Researcher: The target is the CS1 type fimbrial major subunit from Enterobacterales: MKKILSCSLLSAAMLTFASAHAVTKNITVTASIDPTVDITLADGTVLPDTIAMQYVVGSGLGTVSKDVKLWSNSTTADLNVALASSPELSASTTTTTIPLTVTLNGTALSTTKSTLSYATYFPNGITNGSITIPLAISQTTKGVVSTAGEYSGTVSLILSQATSS

The starting antibody Fv, numbered sequentially along each chain, is: VH: QVQLVESGGGVVQPGRSLRLSCAASGFTFSKYFMHWVRQAPGKGLEWVAVIAFNGILQYYADSVKGRFTISRDNSKNTLYLQMNSLRAEDTAVYYCARFSGGDGSSGSGGFIWGQGTMVTVSS VL: DIQMTQSPSTLSASVGDRVTITCRASQSVSNYLAWYQQKPGKAPKLLIYKASNLQSGVPLRFSGSGSGTEFTLTISSLQPDDFATYYCQQDYGPITFGQGTKVEIK

The predicted pose of the binder on its target:
């Protein structure tokens, strides 16, 4: 009997190796602090409290991207965005960390603020937020995570209106 | 399963006030920006106002700015529209709307609508 | 504001016809375009979101296509339940709606 014609065996093996594997996960995304600005998913919902990054066997953590909108009550002010701290995943039982890169519309964020031009993000005014842009979280150096465990971290966004100084 | 139920419409004279309510169910109300959209009899759709999660950010169409106030009570899953200094041109069906995609998995989507409440402003 | 222009304004068709409604934006809205169906005395009902995604519970005879400034709603085989007014709506910028297309029985 031809087990070679059992192409389902090859398909099952490929699906098993291609299955996403979460090396999880408590990436708490927070956005604050200026009540005159906000960030949402593009559909007007709050950002998820928790985002899972899927582990891809042999590769490392997969990138997570969400379509978002920025909100402001100013018709002229640029926005500033920063991270409260350098984002990373850690496990409770080790000192090893997994550095993360957070980008907003392709711009890598850090603890140093980035200025988002009003004209670029609000070309049609403020009443339905900004244009839709990607917020992405990735492993800074793509690679296999050698220490098994449950990893978590916090990404804290700080949004504010830029002031002239 | 998402339900938005408007109430508080009626017939009023110009210059008077009305307060509309929208009872929300079937979703986590506090996780959504909420909208009002109106439609004059025999006319198209006109966006009126939006309010952010915590009620702090609010935006209005120019036609209602200064006269209408949008608000929400997240503990009661209720959206409100306070309409002051009503004019004949405010005569419309007022819809409560939640802006979201059909499957909720990505980002941008369209409105899910309530049934509407009729406001008639006439002498 | 981004103006949305639908064509035609009124369309007469028979059951079984293929119906095409066009929506044109005054500037690019990427794919942030929704289509609604509205019957007299009823609330609008979402058909298509993000230009081409079919809302849950909407019949497969409805489809959307396009990006940028030109979008199309297609009904592949018109049914009696489909005689209604159809609106497009963009949410790339401040929300605006097309003026509507009424689909009437021929």
């Amino acid at each position: 009997m031809k087990k070679i014609l059992s192409c389902s065996l090859l398909s099952a093996a490929m699906l098993t190796f291609a299955s996403a594997h979460a090396v999880t996960k408590n990436i708490t995304v927070t956005a604050s602090i200026d009540p005159t600005v906000d960030i949402t998913l593009a559909d007007g919902t709050v950002l998820p409290d928790t985002i899972a990054m899927q582990y891809v066997v042999g590769s490392g953590l997969g990138t997570v991207s969400k379509d978002v909108k920025l909100w402001s009550n100013s018709t002229t002010a640029d926005l500033n965005v920063a991270l409260a701290s350098s984002p990373e995943l850690s496990a409770s039982t080790t000192t090893t960390t997994i550095p993360l890169t957070v980008t907003l519309n392709g711009t890598a964020l850090s603890t140093t603020k980035s200025t988002l031009s009003y004209a670029t993000y609000f070309p049609n005014g403020i009443t339905n937020g900004s244009i839709t842009i990607p917020l992405a979280i990735s492993q800074t150096t793509k690679g296999v995570v050698s220490t098994a465990g449950e990893y978590s971290g916090t990404v804290s966004l700080i949004l504010s209106q830029a002031t002239s100084s | 399963q998402v339900q938005l139920v408007e109430s508080g419409g009626g017939v009023v004279q110009p210059g008077r006030s009305l307060r509309l309510s929208c009872a929300a169910s079937g979703f986590t109300f506090s996780k959504y920006f909420m909208h009002w959209v109106r439609q004059a009899p025999g006319k198209g759709l006109e966006w009126v106002a939006v309010i952010a999660f915590n009620g702090i950010l609010q935006y209005y169409a120019d036609s209602v700015k200064g006269r209408f106030t949008i608000s929400r009570d997240n503990s009661k899953n209720t959206l409100y529209l306070q309409m002051n200094s009503l004019r004949a041109e405010d005569t419309a069906v007022y819809y409560c709307a939640r802006f979201s995609g059909g499957d909720g998995s990505s980002g941008s989507g369209g409105f899910i609508w309530g049934q509407g409440t009729m406001v008639t402003v006439s002498s | 504001d981004i103006q949305m222009t639908q064509s035609p304004s009124t369309l007469s068709a028979s059951v079984g016809d293929r119906v095409t409604i066009t929506c044109r934006a005054s500037q690019s809205v990427s794919n942030y375009l929704a289509w609604y169906q509205q019957k007299p005395g009823k609330a609008p009902k979402l058909l298509i979101y993000k230009a081409s995604n079919l809302q849950s519970g909407v019949p497969l005879r409805f489809s959307g296509s396009g990006s940028g400034t030109e979008f199309t709603l297609t009904i592949s085989s018109l049914q009696p339940d489909d005689f209604a007014t159809y609106y497009c709506q963009q949410d790339y910028g401040p929300i605006t709606f097309g003026q509507g297309t009424k689909v009437e029985i021929k």

Modeller: All structures and outcomes here are computed predictions rather than measurements, so real binding may differ.

Researcher: Is heavy-chain I56→K with light-chain G93→R harmful or helpful?

Modeller: Very harmful, the prediction suggests. Originally, I56 rests against target P35, and G93 makes a backbone hydrogen bond to target N128. With long, positive side chains at both sites, the antibody has no reliable placement, so I cannot say which mutation does the damage.

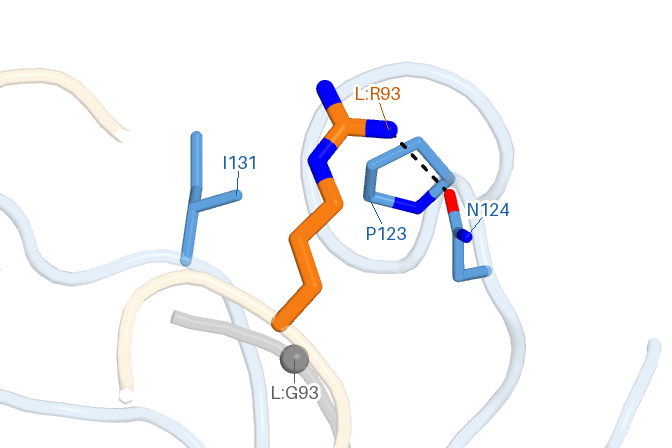
Light-chain G93→R, with the old residue gray, the new one orange, and target P123, N124 and I131 blue. Dashes in these pictures mark polar contacts in a single prediction; the text counts only contacts that most of the models share.

Researcher: Is binding lower or higher after heavy-chain F33→T with light-chain Y92→A?

Modeller: Lower, as modelled. F33 lies against target T40 and W71 and shares a backbone hydrogen bond with target G44, while Y92 touches target I131. Removing both rings probably costs packing, though the new arrangement is uncertain.

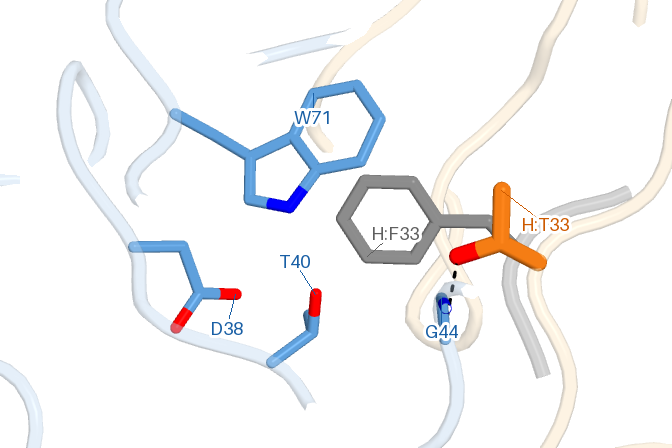
Heavy-chain F33→T beside target D38, T40, G44 and W71.

Researcher: What follows from light-chain K50→N with light-chain G93→H?

Modeller: Decline, predicted to be large. Asparagine lacks the charge for K50's salt bridge with target D67, and histidine may crowd the spot where G93 bonds to target N128. Without a dependable complex, both explanations are inferences.

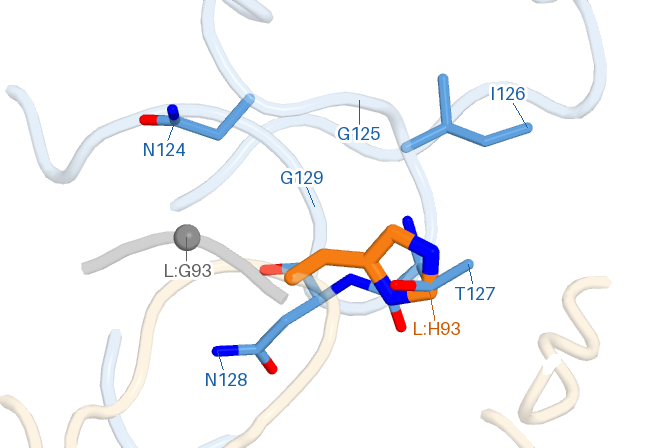
Light-chain G93→H laid onto the earlier design's pose, beside target N124 through G129.

Researcher: Do heavy-chain I56→K and S100→P strengthen the hold on the target?

Modeller: No, predicted binding gets much weaker. Lysine replaces the hydrophobic residue touching target P35. S100 has no lasting target contact, but proline could distort its loop, CDR-H3. The modelled placement is too uncertain to separate these effects.

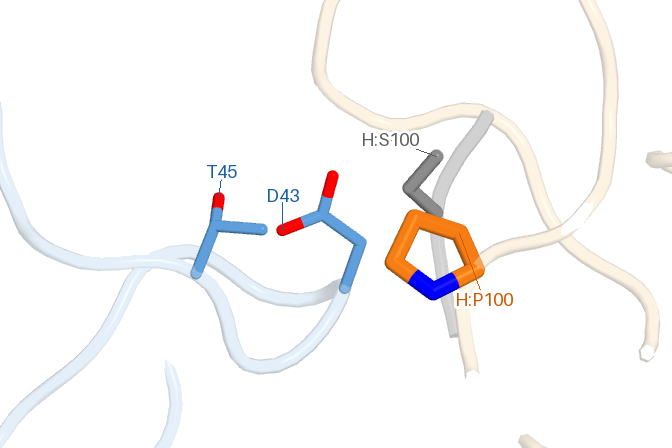
Heavy-chain S100→P with target D43 and T45.

Researcher: True or false: compared with the current lead, still the starting design, light-chain Y92→F changes binding very little.

Modeller: False; predicted binding deteriorates. Phenylalanine keeps the ring and drops only the hydroxyl, yet no convincing complex emerges. Y92's packing against target I131 does not explain that sensitivity.

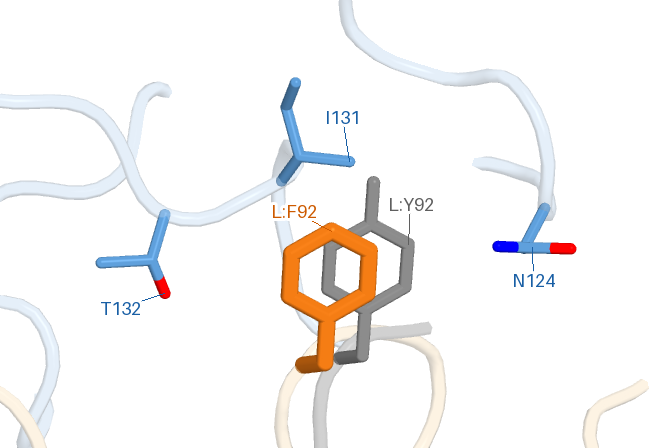
Light-chain Y92→F beside target N124, I131 and T132.

Researcher: Is heavy-chain K31→L together with light-chain Y92→F harmful or helpful?

Modeller: Harmful, and greatly so in the prediction. K31 touches target V46, and their backbones share a hydrogen bond. Leucine could in principle do both, but its contacts are unresolved. Since Y92→F alone costs less, K31→L probably adds to the loss.

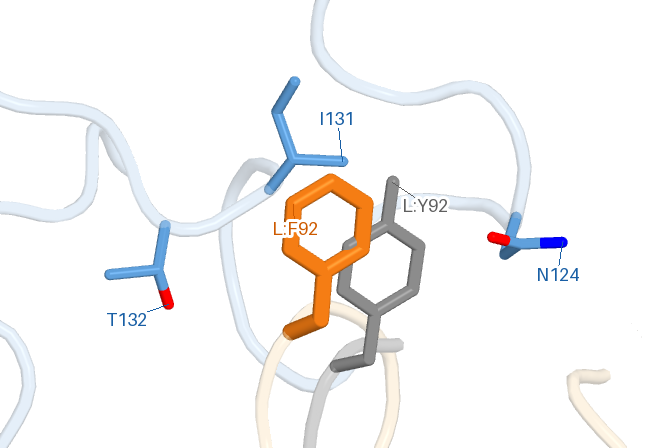
Light-chain Y92→F with target N124, I131 and T132.

Researcher: Is binding lower or higher after heavy-chain G107→Y with light-chain P94→T?

Modeller: It is expected to be far lower. G107 bonds backbone to backbone with target D43, and P94 leans on target N124. Adding bulk to one loop and loosening another may disturb both, although there is no trustworthy structure to show it.

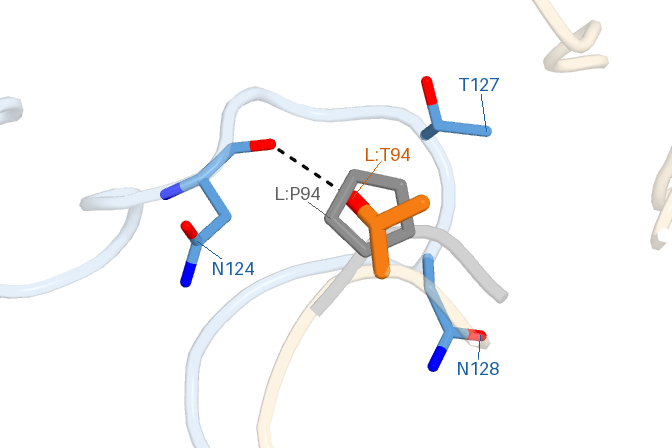
Light-chain P94→T near target N124, T127 and N128.

Researcher: Give me a verdict on heavy-chain Y59→D with heavy-chain S100→A.

Modeller: Decline, and a steep one as computed. Y59 sits against target W71, S72, I126 and T127 and hydrogen-bonds to the S72 backbone, whereas S100 has no regular partner. A short, charged aspartate probably suits that partly hydrophobic patch poorly, but the new placement is unclear and neither mutation is isolated.

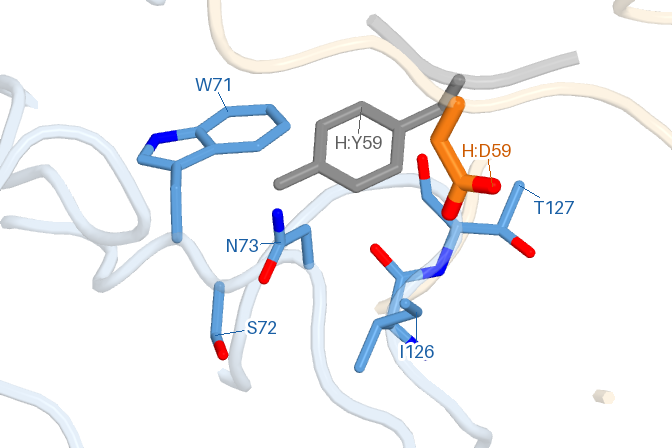
Heavy-chain Y59→D among target W71, S72, N73, I126 and T127.

Researcher: Do heavy-chain Y59→F and G109→S strengthen the antibody's hold?

Modeller: Yes, predicted binding strengthens greatly, and this design becomes the current lead. F59 gives up the hydrogen bond to target S72, keeps the ring's packing and also reaches target N73. G109 only grazes target D43, and S109 has no persistent contact. The patch may favor a less polar ring, or serine may shape CDR-H3; neither mutation can take sole credit.

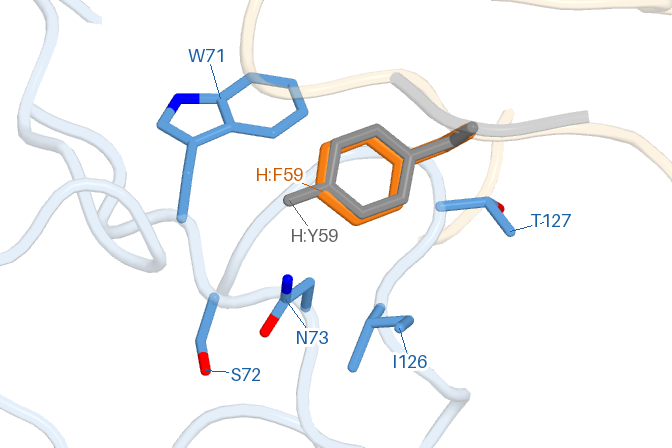
Heavy-chain Y59→F among target W71, S72, N73, I126 and T127.

Researcher: True or false: heavy-chain Y32→F and F59→V change the current lead's binding very little.

Modeller: False; modelled binding deteriorates sharply. Position 32 touches target T45 with either ring. V59 keeps target I126 and T127 but loses W71, S72 and N73, suggesting that valine is too small to span the patch. Light-chain Y92 also loses a backbone hydrogen bond to target K69. New contacts from heavy-chain F33 to target D38 and heavy-chain L57 to target W71 apparently do not compensate.

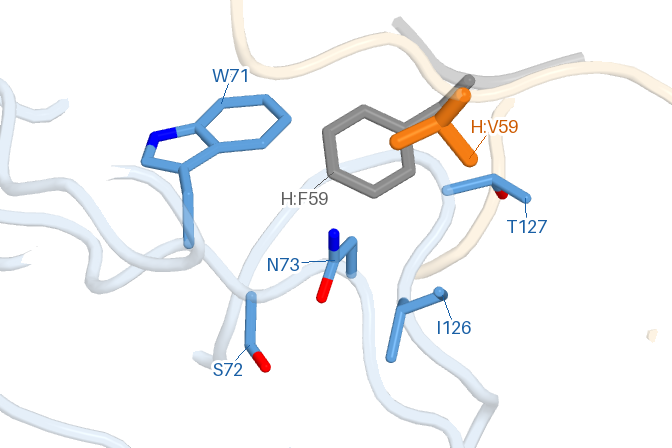
Heavy-chain F59→V with target W71, S72, N73, I126 and T127.

Researcher: Is light-chain Y92→H harmful or helpful?

Modeller: Neither, by the prediction, so the current lead keeps tyrosine. Histidine preserves both the backbone hydrogen bond to target K69 and the packing against target I131. A ring with a polar group may be what suits this position, although the phenylalanine result comes from an earlier lead.

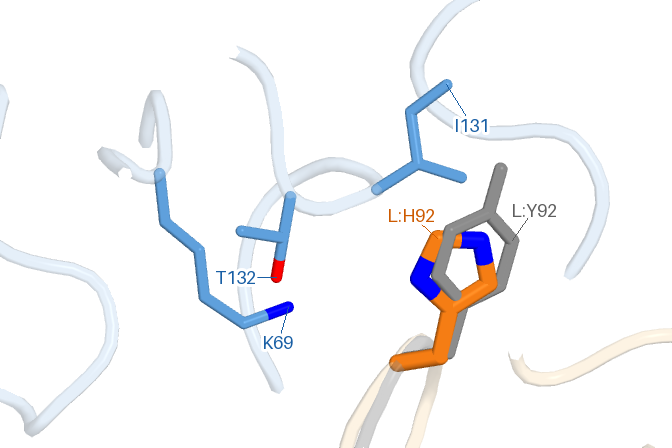
Light-chain Y92→H beside target K69, I131 and T132.

Researcher: Is binding lower or higher after heavy-chain A52→L and F99→S?

Modeller: Higher, as computed, and both mutations join the current lead. A52 has no consistent contact, while the longer leucine reaches target D38 and W71. F99 rests on target D43, whereas S99 touches target G44 and hydrogen-bonds to the backbones of both. Leucine plausibly fills a gap and serine suits a loop offering backbone partners, but their separate contributions are unknown.

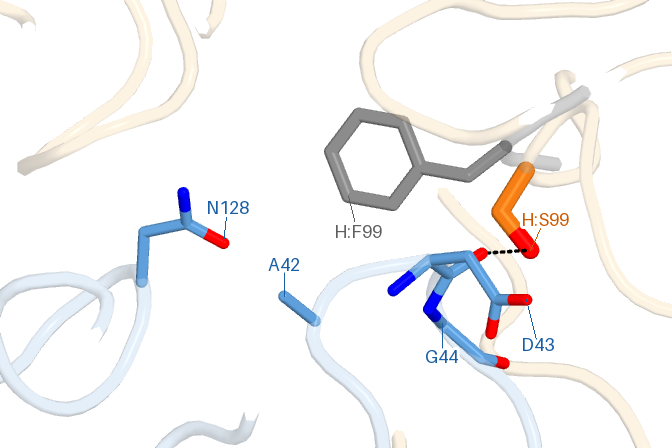
Heavy-chain F99→S near target A42, D43, G44 and N128.

Researcher: Sum up heavy-chain L57→M with light-chain G93→L.

Modeller: Decline; the predicted loss is large. L57 lies along target T36, V37 and N73, and flexible methionine may fit less snugly. Leucine at 93 may disturb the backbone bond to target N128. The resulting complex is too uncertain to confirm either idea.

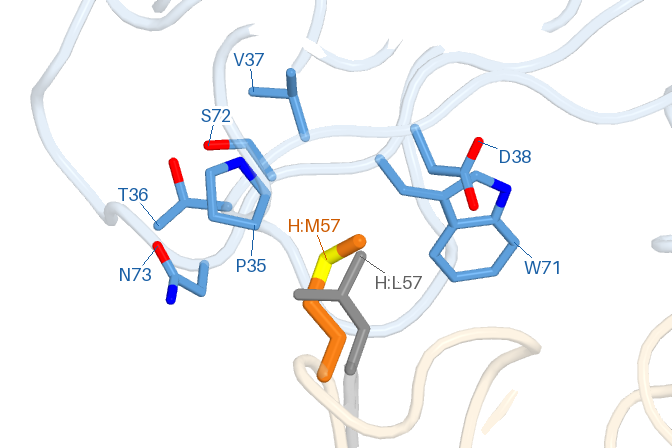
Heavy-chain L57→M beside target P35 through D38 and W71 through N73.

Researcher: Does heavy-chain G102→Y with light-chain G93→P strengthen the grip?

Modeller: No, binding is expected to be much weaker. Both glycines make backbone hydrogen bonds, G102 to target D43 and G93 to target N128. Tyrosine adds bulk, while proline restricts the backbone and removes its amide hydrogen. Either could spoil a close approach, though the new contacts cannot be assigned.

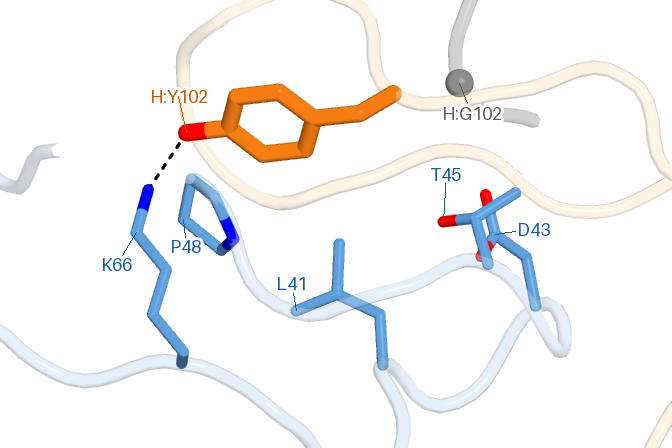
Heavy-chain G102→Y with target L41, D43, T45, P48 and K66.

Researcher: True or false: against the current lead, heavy-chain F59→Y with light-chain I95→A changes binding very little.

Modeller: True in the prediction, and neither mutation is kept. Y59 regains its hydrogen bond to the target S72 backbone and still meets target W71, I126 and T127. A95 loses isoleucine's contact with target N128. Light-chain P94 shifts from target N124 to T127, and heavy-chain S99 loses its bond to target G44. Either ring seems workable at 59, though gains and losses may be cancelling.

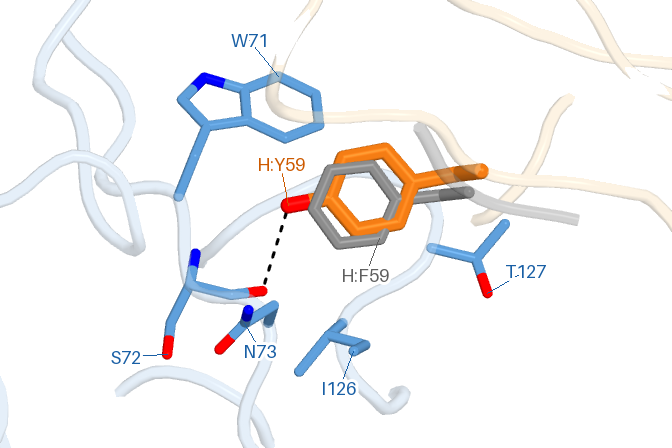
Heavy-chain F59→Y among target W71, S72, N73, I126 and T127.

Researcher: Are heavy-chain Y32→F and L52→K harmful or helpful together?

Modeller: Very harmful, as modelled. F32 retains the contact with target T45. K52 forms a salt bridge with target D38 but loses leucine's packing against target W71, and heavy-chain S99 loses its bond to target G44. Hydrophobic packing may matter more here than charge pairing. However, Y32→F appears in two poor designs, so it may share the blame.

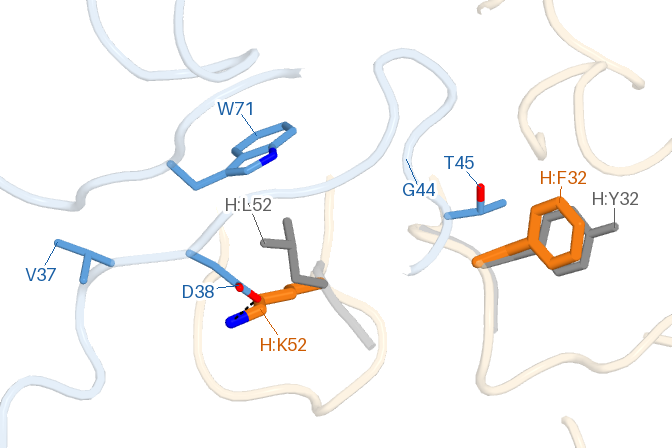
Heavy-chain L52→K and Y32→F with target V37, D38, G44, T45 and W71.

Researcher: Is binding lower or higher after heavy-chain F53→Y?

Modeller: Predicted binding is higher, and this design becomes the current lead. F53 touches target T40, T45 and V46. Tyrosine keeps T40 and V46, lets go of T45, and adds packing and a hydrogen bond with target D38. This lone mutation earns the credit, probably because its hydroxyl partners the aspartate while its ring stays packed.

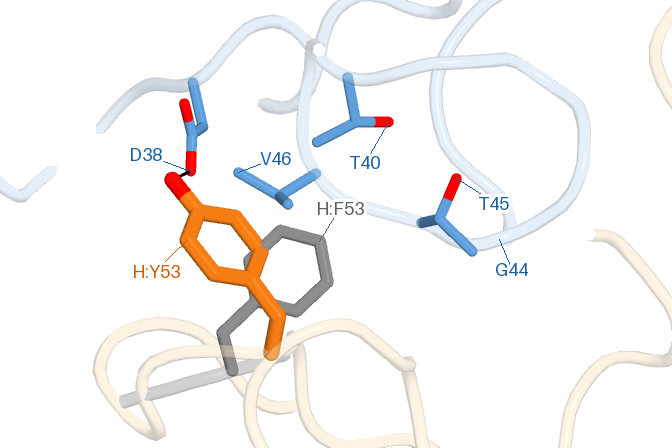
Heavy-chain F53→Y beside target D38, T40, G44, T45 and V46.

Researcher: Which design is best overall?

Modeller: The one carrying heavy-chain A52→L, F53→Y, Y59→F, F99→S and G109→S, with the light chain unchanged. It has a confidently modelled interface and is predicted to bind far better than the start: VH: QVQLVESGGGVVQPGRSLRLSCAASGFTFSKYFMHWVRQAPGKGLEWVAVILYNGILQFYADSVKGRFTISRDNSKNTLYLQMNSLRAEDTAVYYCARSSGGDGSSGSSGFIWGQGTMVTVSS VL: DIQMTQSPSTLSASVGDRVTITCRASQSVSNYLAWYQQKPGKAPKLLIYKASNLQSGVPLRFSGSGSGTEFTLTISSLQPDDFATYYCQQDYGPITFGQGTKVEIK

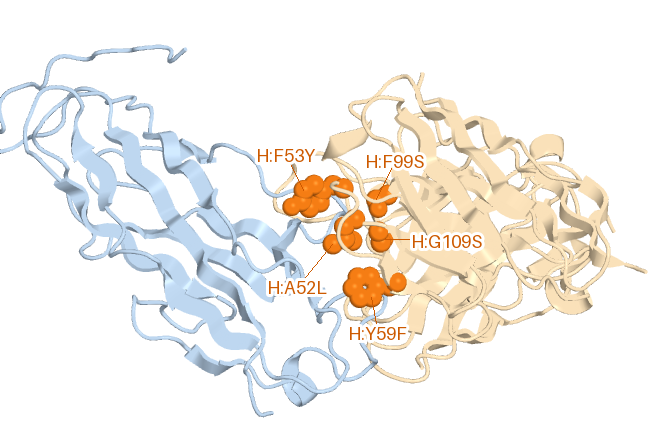
The whole final complex, with the target pale blue, the binder pale orange and side chains that differ from the start as orange spheres.

Researcher: What does this target want from a binder?

Modeller: The predictions favor hydrophobic packing around target W71, supplied by heavy-chain F33, L52 and an aromatic ring at 59. They favor heavy-chain Y53 as a hydrogen-bond partner for target D38, and small residues, heavy-chain S99 and G102, against the target's D43 and G44 loop. On the light chain, they prefer tyrosine or histidine at 92, beside target I131, and glycine at 93, beside target N128.

They argue against phenylalanine at light-chain 92 and against replacing light-chain G93, where all four substitutes fare very badly, though always alongside another mutation. With that same caveat about pairing, they disfavor aspartate or valine at heavy-chain 59, lysine at heavy-chain 52 or 56, and tyrosine in place of heavy-chain G102 or G107.